# Side-chain replacements in a nanobody designed against TusB

The site on sulfurtransferase complex subunit TusB, from a Candidatus Bathyarchaeota archaeon, mixes hydrophobic side chains with charged residues and exposed backbone across helix, strand and loop. A binder must cover the nonpolar surface without leaving polar groups buried and unpaired.

Target sequence: MLLVVLGSGEEGERDALLEMIGRGTLLLLVHGACKFAADEGFREEARRRGVKLFALREDLEEGGLLDQKIDCVEVVDYDGWVRLLEGCESVFSWL

Starting nanobody (VHH): QVKLEESGGGSVQTGGSLRLTCAASGRGASTYIIGWFRQAPGKEREFVSGISSNGLLKGYADSVKGRFTISRDNAKNTVDLQMNSLKPEDTAIYYCAADRKLVNLIRGSEYTYWGQGTQVTVSS

Predicted complex (target, then binder):
């Protein structure tokens, strides 16, 4: 399993990332990238590629997104982030 | 289809530097993700570094992070790997590889096109 952490809200980096990930990738959205959890087009593309999506609860709260129903994105806290790290053989981060 | 050629290999002492270049030729060369892999004698090929087609995202293996820097120039269709603070364990044949879409950046079996390799030797 590959864990990828994306923190940048830049669409260019998001799009570049999608070409390099797929089945077997866990993608954790943090910081400014949490807005992509509410982006239907982004979620559909990640789903098509077989990527499992996660978003950090604290950052969703700061962005006002926690009250929204975000299908196919698993919300995790910091303990959940640690469990993702422990389950993966490789980690890449772009913050 | 794209063709890849590595250059810049050679022998250096521990602590030295080398710059490897992957020259890509063919239609749409700038649309490919480029990865660098290396293989030491008797070992499996391993991922070193990779760069997205637009150059915005760069990945590094833990063993080279902070010492190696990947970059690309899409006007020249080249990808460079600057290798600083070289160690004897960096001795290997270095390959560049290319594909347009990957599932996992570090898996060499996912890359369609490969160069012939360039030898890097780091002596103590």
């Amino acid at each position: 399993m590959l864990l990828v952490v994306l923190g940048s809200g830049e669409e260019g980096e998001r799009d570049a990332l999608l070409e390099m990930i797929g089945r077997g990738t866990l993608l954790l959205l943090v910081h400014g990238a949490c807005k992509f959890a509410a982006d239907e087009g982004f979620r559909e593309e990640a789903r098509r590629r077989g990527v499992k999506l996660f978003a950090l609860r604290e950052d969703l709260e700061e962005g006002g997104l926690l009250d929204q129903k975000i299908d196919c994105v698993e919300v995790v806290d910091y303990d959940g982030w640690v469990r993702l790290l422990e389950g993966c053989e490789s980690v890449f981060s772009w913050l | 289809q794209v063709k890849l050629e590595e250059s810049g290999g050679g022998s250096v002492q521990t602590g030295g530097s080398l710059r490897l270049t992957c020259a890509a030729s063919g239609r749409g060369a700038s649309t490919y993700i480029i990865g660098w892999f290396r293989q030491a004698p008797g070992k499996e090929r391993e991922f070193v570094s990779g760069i997205s087609s637009n150059g915005l995202l760069k990945g590094y293996a833990d063993s080279v992070k902070g010492r190696f820097t990947i970059s690309r120039d899409n006007a020249k269709n080249t990808v460079d790997l600057q290798m600083n603070s070289l160690k004897p364990e960096d001795t290997a044949i270095y390959y560049c590889a290319a594909d347009r879409k990957l599932v996992n950046l570090i898996r060499g079996s996912e890359y369609t096109y490969w160069g012939q390799g360039t030898q890097v030797t780091v002596s103590s």

All structures and outcomes were computed, so statements about binding describe predicted interfaces that no experiment has tested. Residues are numbered sequentially along each chain, not by an antibody scheme. Each trial made replacements in the reference, the best nanobody up to that point.

## Trial 1: R100K/K101T/N104F/I106F

In the starting CDR3, R100 grazed target E19, K101 lay near the like-charged target R49, N104 brushed target L2 and M20, and I106 rested on target F92. Replacing all four produced a large predicted loss. No reliable pose emerged, so the cause could not be located.

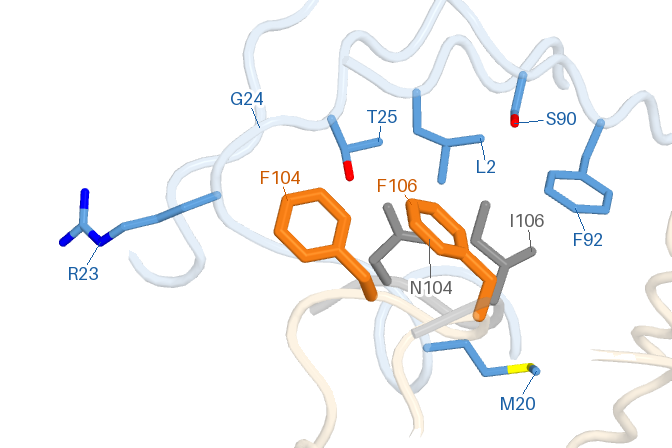
N104F/I106F near target L2, M20 and F92, with old side chains gray, new ones orange and target residues blue. In every panel, a dashed line is a polar contact in that particular model; a bond that most other predictions lack is treated as absent in the text.

## Trial 2: K58R/K101L/N104D/R107Y

K58 in CDR2 made a backbone hydrogen bond to target W94. In CDR3, K101 neighbored target R49, N104 barely reached the target, and R107 had no stable contact. The combination was predicted to be beneficial and became the reference.

In a shifted pose, R58 paired backbones with target S93, L101 lay against target M20, Y107 grazed target M1 and L2, and D104 was unengaged. Binder S53 lost its hydrogen bonds to target E19. Exchanging charge repulsion for nonpolar contact at 101 may have helped, although no replacement was isolated.

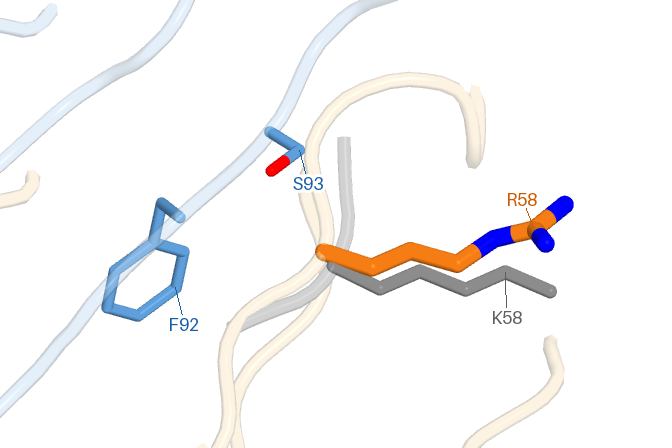
K58R beside target F92 and S93, with the old binder laid onto the new pose.

## Trial 3: L57N/R58V/L102W/Y107H

In CDR2, L57 contacted target L17, F92, S93 and W94, and R58 bonded to target S93. In CDR3, L102 touched target L2 and F92 and paired backbones with target M20, while Y107 skimmed the target's N-terminus. This set was predicted to be strongly deleterious. It gave no dependable pose, possibly because two packed leucines were lost at once.

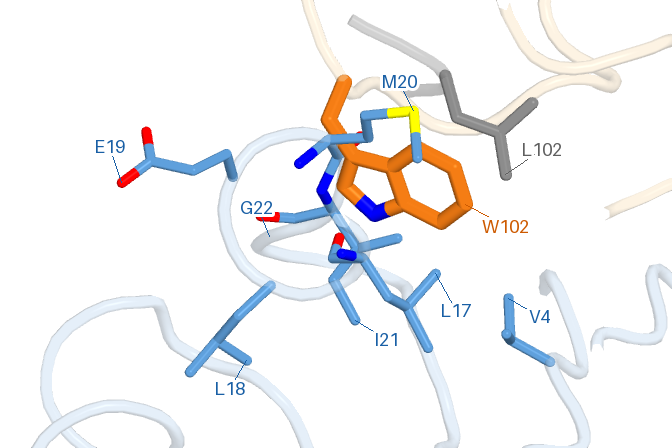
L102W near target V4, L17 and M20, with the variant laid onto the earlier pose.

## Trial 4: E110P

E110 in CDR3 had no persistent target contact. Proline brought a predicted gain and was carried forward. It made no stable contact either, but the pose moved: binder L57 left target F92 for E13, A16 and M20, and binder N54 and L56 left target W94. Proline restricts the backbone, so it may have acted through loop shape.

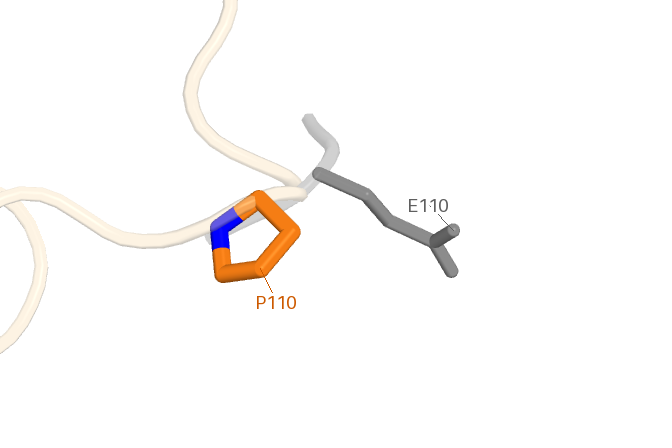
E110P, with no target residue close enough to be drawn.

## Trial 5: Y111S

The adjacent Y111 also lacked a steady target partner. Serine was predicted to be helpful and joined the reference. It remained off the interface, and binder L101 lost its packing against target M20, so the contacts did not explain the gain.

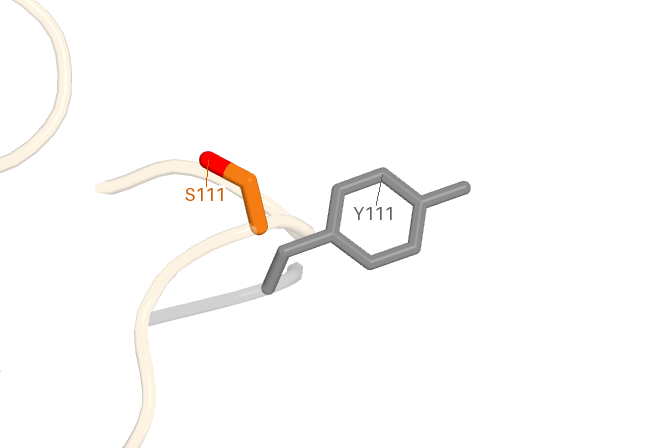
Y111S, with no target residue within drawing range.

## Trial 6: L57H

Binder L57 now sat among target E13, A16, L17, M20 and W94. Histidine caused a large predicted loss. It kept those neighbors and hydrogen-bonded to the target E13 backbone, but bonds from binder R58 to target W94 and from binder Y107 to target S90 disappeared. A flat, polar ring probably suited this largely nonpolar patch less well than leucine.

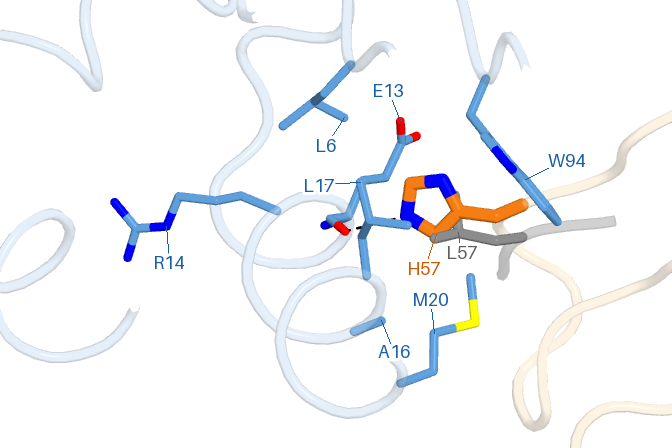
L57H among target E13, A16, L17, M20 and W94.

## Trial 7: L57T/R100K/V103T/D104S

L57 occupied the same patch, R100 grazed target E19 and M20, V103 touched target L2, and D104 by now formed a salt bridge with target R23. Together the replacements were predicted to be very harmful. K100 and T103 preserved the earlier contacts, but T57 no longer packed against target M20 and S104 lost the salt bridge. Either change could have contributed.

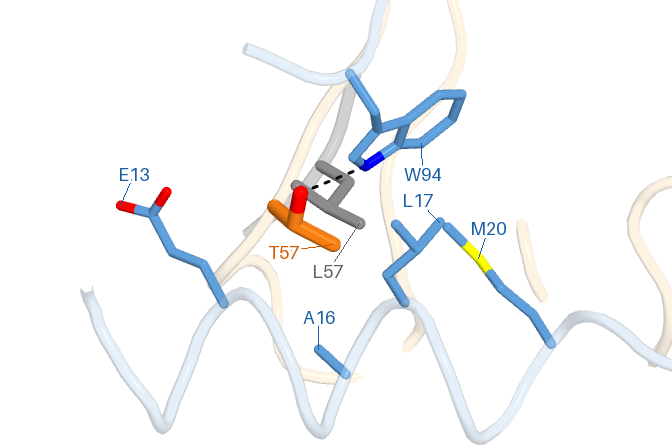
L57T with target E13, A16, L17, M20 and W94.

## Trial 8: L57K

Lysine alone replaced L57 between the target helix and target W94. The predicted loss was large, even though K57 retained the packing partners, formed a salt bridge with target E13 and bonded to the target L95 backbone. Binder R58 lost its bond to target W94, and binder L102 left target F92. Partly burying a charge may have cost more than the new bonds returned.

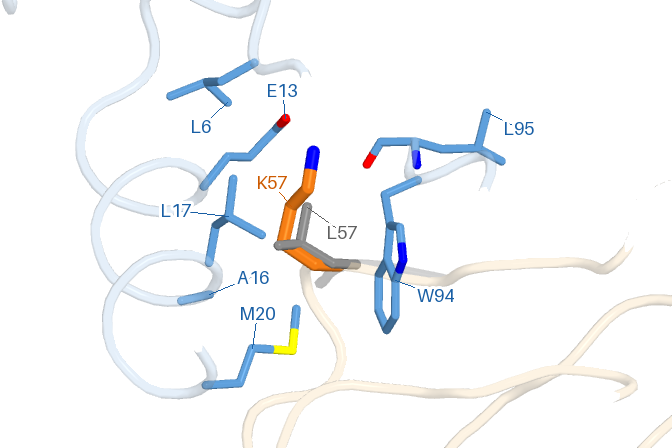
L57K amid target E13, L17, M20, W94 and L95.

## Trial 9: I33F/N54S/L102F/I106Q

I33 in CDR1 leaned on target M20, and N54 in CDR2 brushed target A16. L102 contacted target L2, M20 and F92, sharing the last with binder I106. The variant was predicted to be strongly deleterious and could not be placed reliably. Aromatic crowding or added polarity beside target F92 were possible but unseparated causes.

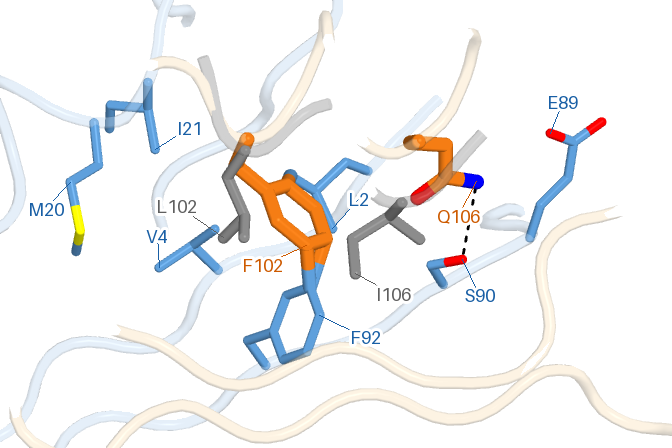
L102F/I106Q near target L2, V4, M20 and F92.

## Trial 10: L102M

Binder L102 lay against target L2 and F92 and shared a backbone hydrogen bond with target M20. Methionine was predicted to be beneficial and was retained. It preserved these interactions and added packing with target V4, M20 and W94. Binder L101 regained target M20, while binder V103 loosened from target L2. The longer, unbranched side chain probably reached further into the hydrophobic space between helix and strands.

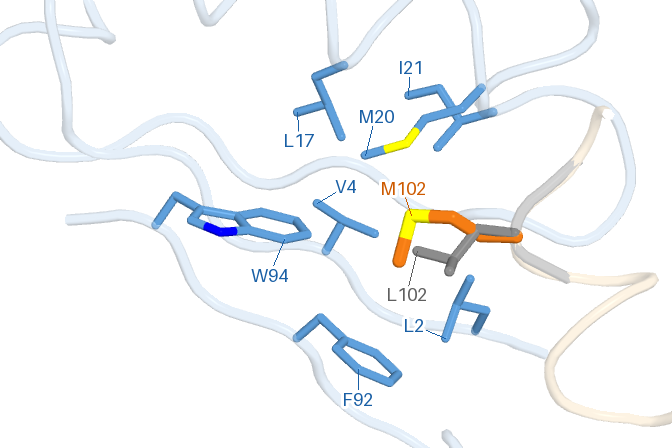
L102M among target L2, V4, M20, F92 and W94.

## Trial 11: Y107R

Binder Y107 covered target M1, L2, E89 and S90 and hydrogen-bonded to the backbones of M1 and S90. Restoring the original arginine gave a predicted loss. R107 held no stable contact despite the nearby acidic target E89, suggesting that the ring and hydroxyl mattered more than complementary charge.

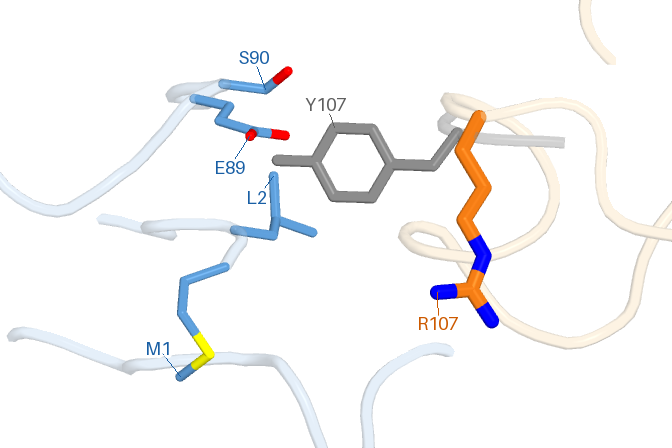
Y107R beside target M1, L2, E89 and S90.

## Trial 12: L56E

L56 in CDR2 rested on target G12. Glutamate was predicted to be very harmful. It only skimmed target G12, E13 and A16, and binder Y107 lost contact with target L2. A carboxylate probably favored water over the surface at glycine, and target E13 may have repelled it.

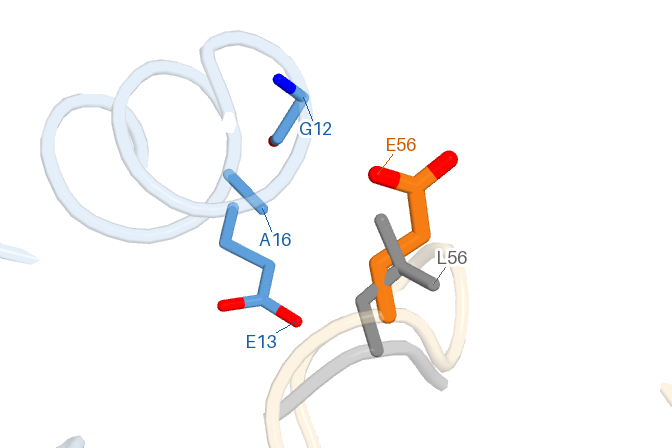
L56E near target G12, E13 and A16.

## Trial 13: Y107K

Lysine replaced the tyrosine that bridged the target's N-terminus and its E89 and S90. A large predicted loss followed. Like arginine, K107 found no lasting partner, so a flexible cation appeared unable to reproduce tyrosine's packing and hydrogen bonds.

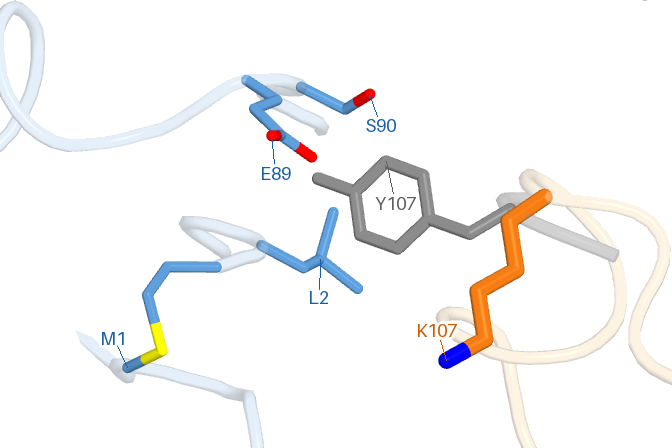
Y107K with target M1, L2, E89 and S90.

## Trial 14: L101G

Binder L101 lay across target M20 and I21. Glycine was predicted to be strongly deleterious, and no trustworthy pose remained. Removing the side chain presumably sacrificed hydrophobic contact and may also have loosened the backbone beside binder M102.

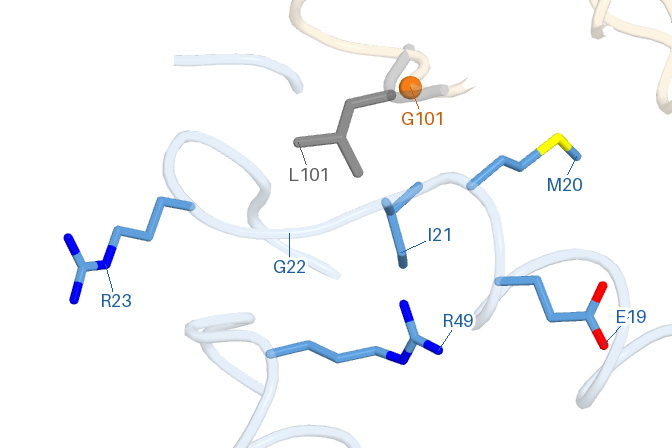
L101G near target E19, M20, I21 and R49.

## Trial 15: I33F/L57Y/M102L/D104E

I33, L57 and M102 all converged on target M20, and D104 paired with target R23. Changing the four produced a large predicted loss, with no reliable pose to inspect. The return to L102 undid an earlier gain, and the two aromatic rings may have crowded the helix, but their shares were unknown.

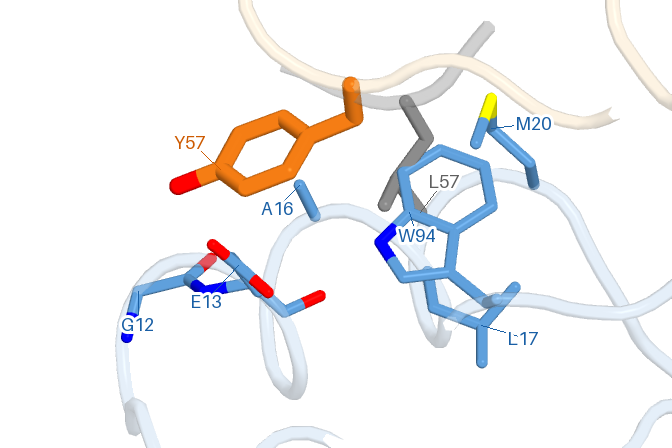
L57Y among target E13, A16, L17, M20 and W94.

## Trial 16: L56K

The leucine covering target G12 was changed to lysine, which was predicted to be harmful. K56 made only glancing contact with target G12 and A16. Both charges at this position thus weakened packing, a likely shared cause. The milder penalty for lysine was consistent with the negative charge of target E13 nearby.

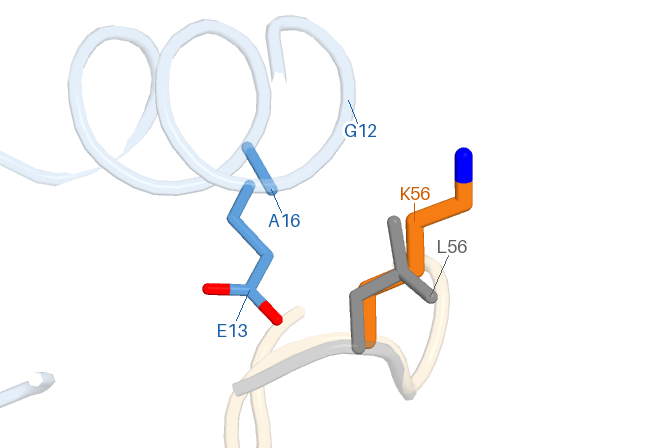
L56K beside target G12, E13 and A16.

## Trial 17: I106R

Binder I106 pressed against target F92. With arginine, the predicted loss was large and the binder had no well-defined placement. The aromatic surface probably favored a compact hydrocarbon over a long, charged side chain.

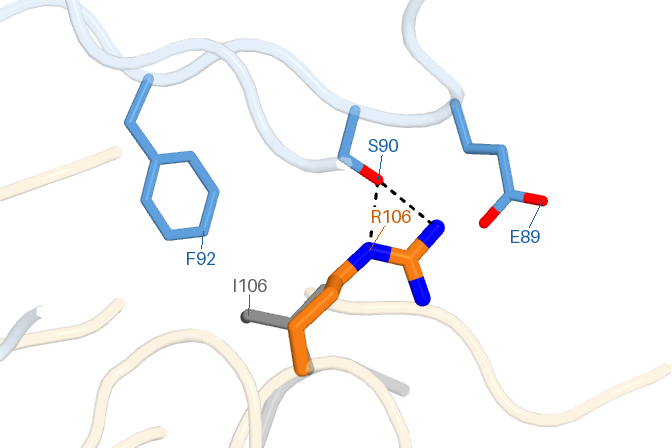
I106R near target E89, S90 and F92.

## Trial 18: M102Q

Binder M102 contacted target L2, V4, M20, F92 and W94. Glutamine was predicted to be strongly deleterious. It kept the backbone bond to target M20 and added a hydrogen bond to target W94, but no longer packed against target V4 or M20. Because the two side chains are similar in length, burial of a polar amide was the likely cost.

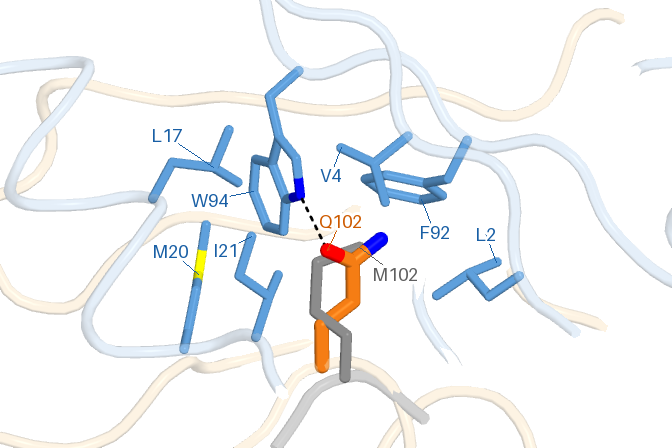
M102Q amid target L2, V4, M20, F92 and W94.

## Trial 19: I33L/S52G/R100Y/V103N

I33 and CDR2 residue S52 both lay against target M20. R100 grazed target E19 and M20, and V103 brushed target L2 and R23 to T25. The combination was predicted to be very harmful.

L33 and Y100 kept similar contacts, G52 barely reached target M20, and N103 hydrogen-bonded to target G22, R23 and T25. The pose shifted, drawing binder L56 and L57 away from the start of the helix. That displacement may have outweighed the new bonds, though no single replacement could be blamed.

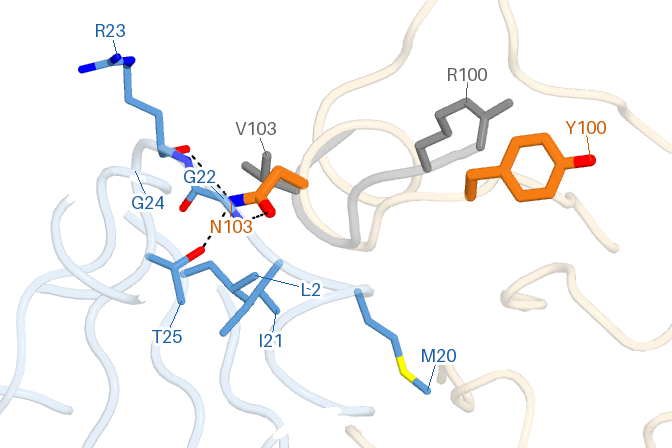
V103N/R100Y near target M20, G22, R23 and T25.

## The resulting design and the target's preferences

The best design was that of trial 10, carrying K58R/K101L/L102M/N104D/R107Y/E110P/Y111S. It showed a large predicted gain over the start and a confidently modelled interface.

Final sequence: QVKLEESGGGSVQTGGSLRLTCAASGRGASTYIIGWFRQAPGKEREFVSGISSNGLLRGYADSVKGRFTISRDNAKNTVDLQMNSLKPEDTAIYYCAADRLMVDLIYGSPSTYWGQGTQVTVSS

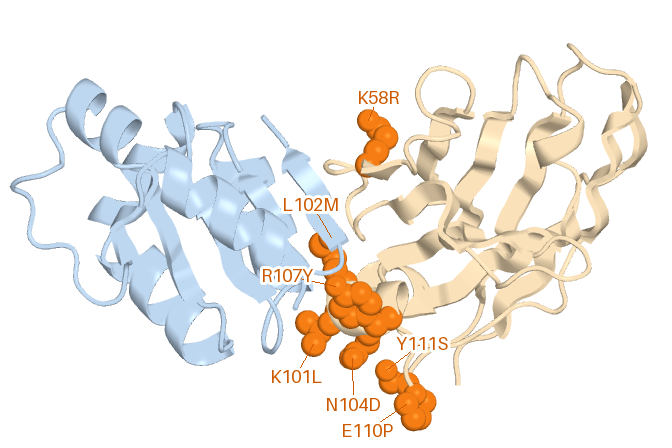
The final complex, with the target pale blue, the binder pale orange and side chains that differ from the start as orange spheres.

The predictions favored nonpolar coverage of target M20, F92 and W94. Binder L57 and M102 formed the center, with leucine suiting the helix face and flexible methionine reaching both helix and strands. Around them, binder I33, S52 and L101 enclosed target M20, binder L56 covered target G12, and binder I106 and framework F47 met target F92.

At the rim, tyrosine was preferred at binder position 107, where it combined packing with hydrogen bonds to the target backbone. Binder R58 bonded to target W94 and binder D104 to target R23, although neither was tested alone. P110 and S111 in CDR3 were favored without steady target contact.

The predictions disfavored charge at binder positions 56, 57, 106 and 107, polar side chains at 57 and 102, and glycine at 101. Bulky aromatics at 33, 57 and 102 appeared only in unfavorable combinations, which is weaker evidence against them. Extra hydrogen bonds or a salt bridge did not compensate for replacing the central hydrophobic side chains.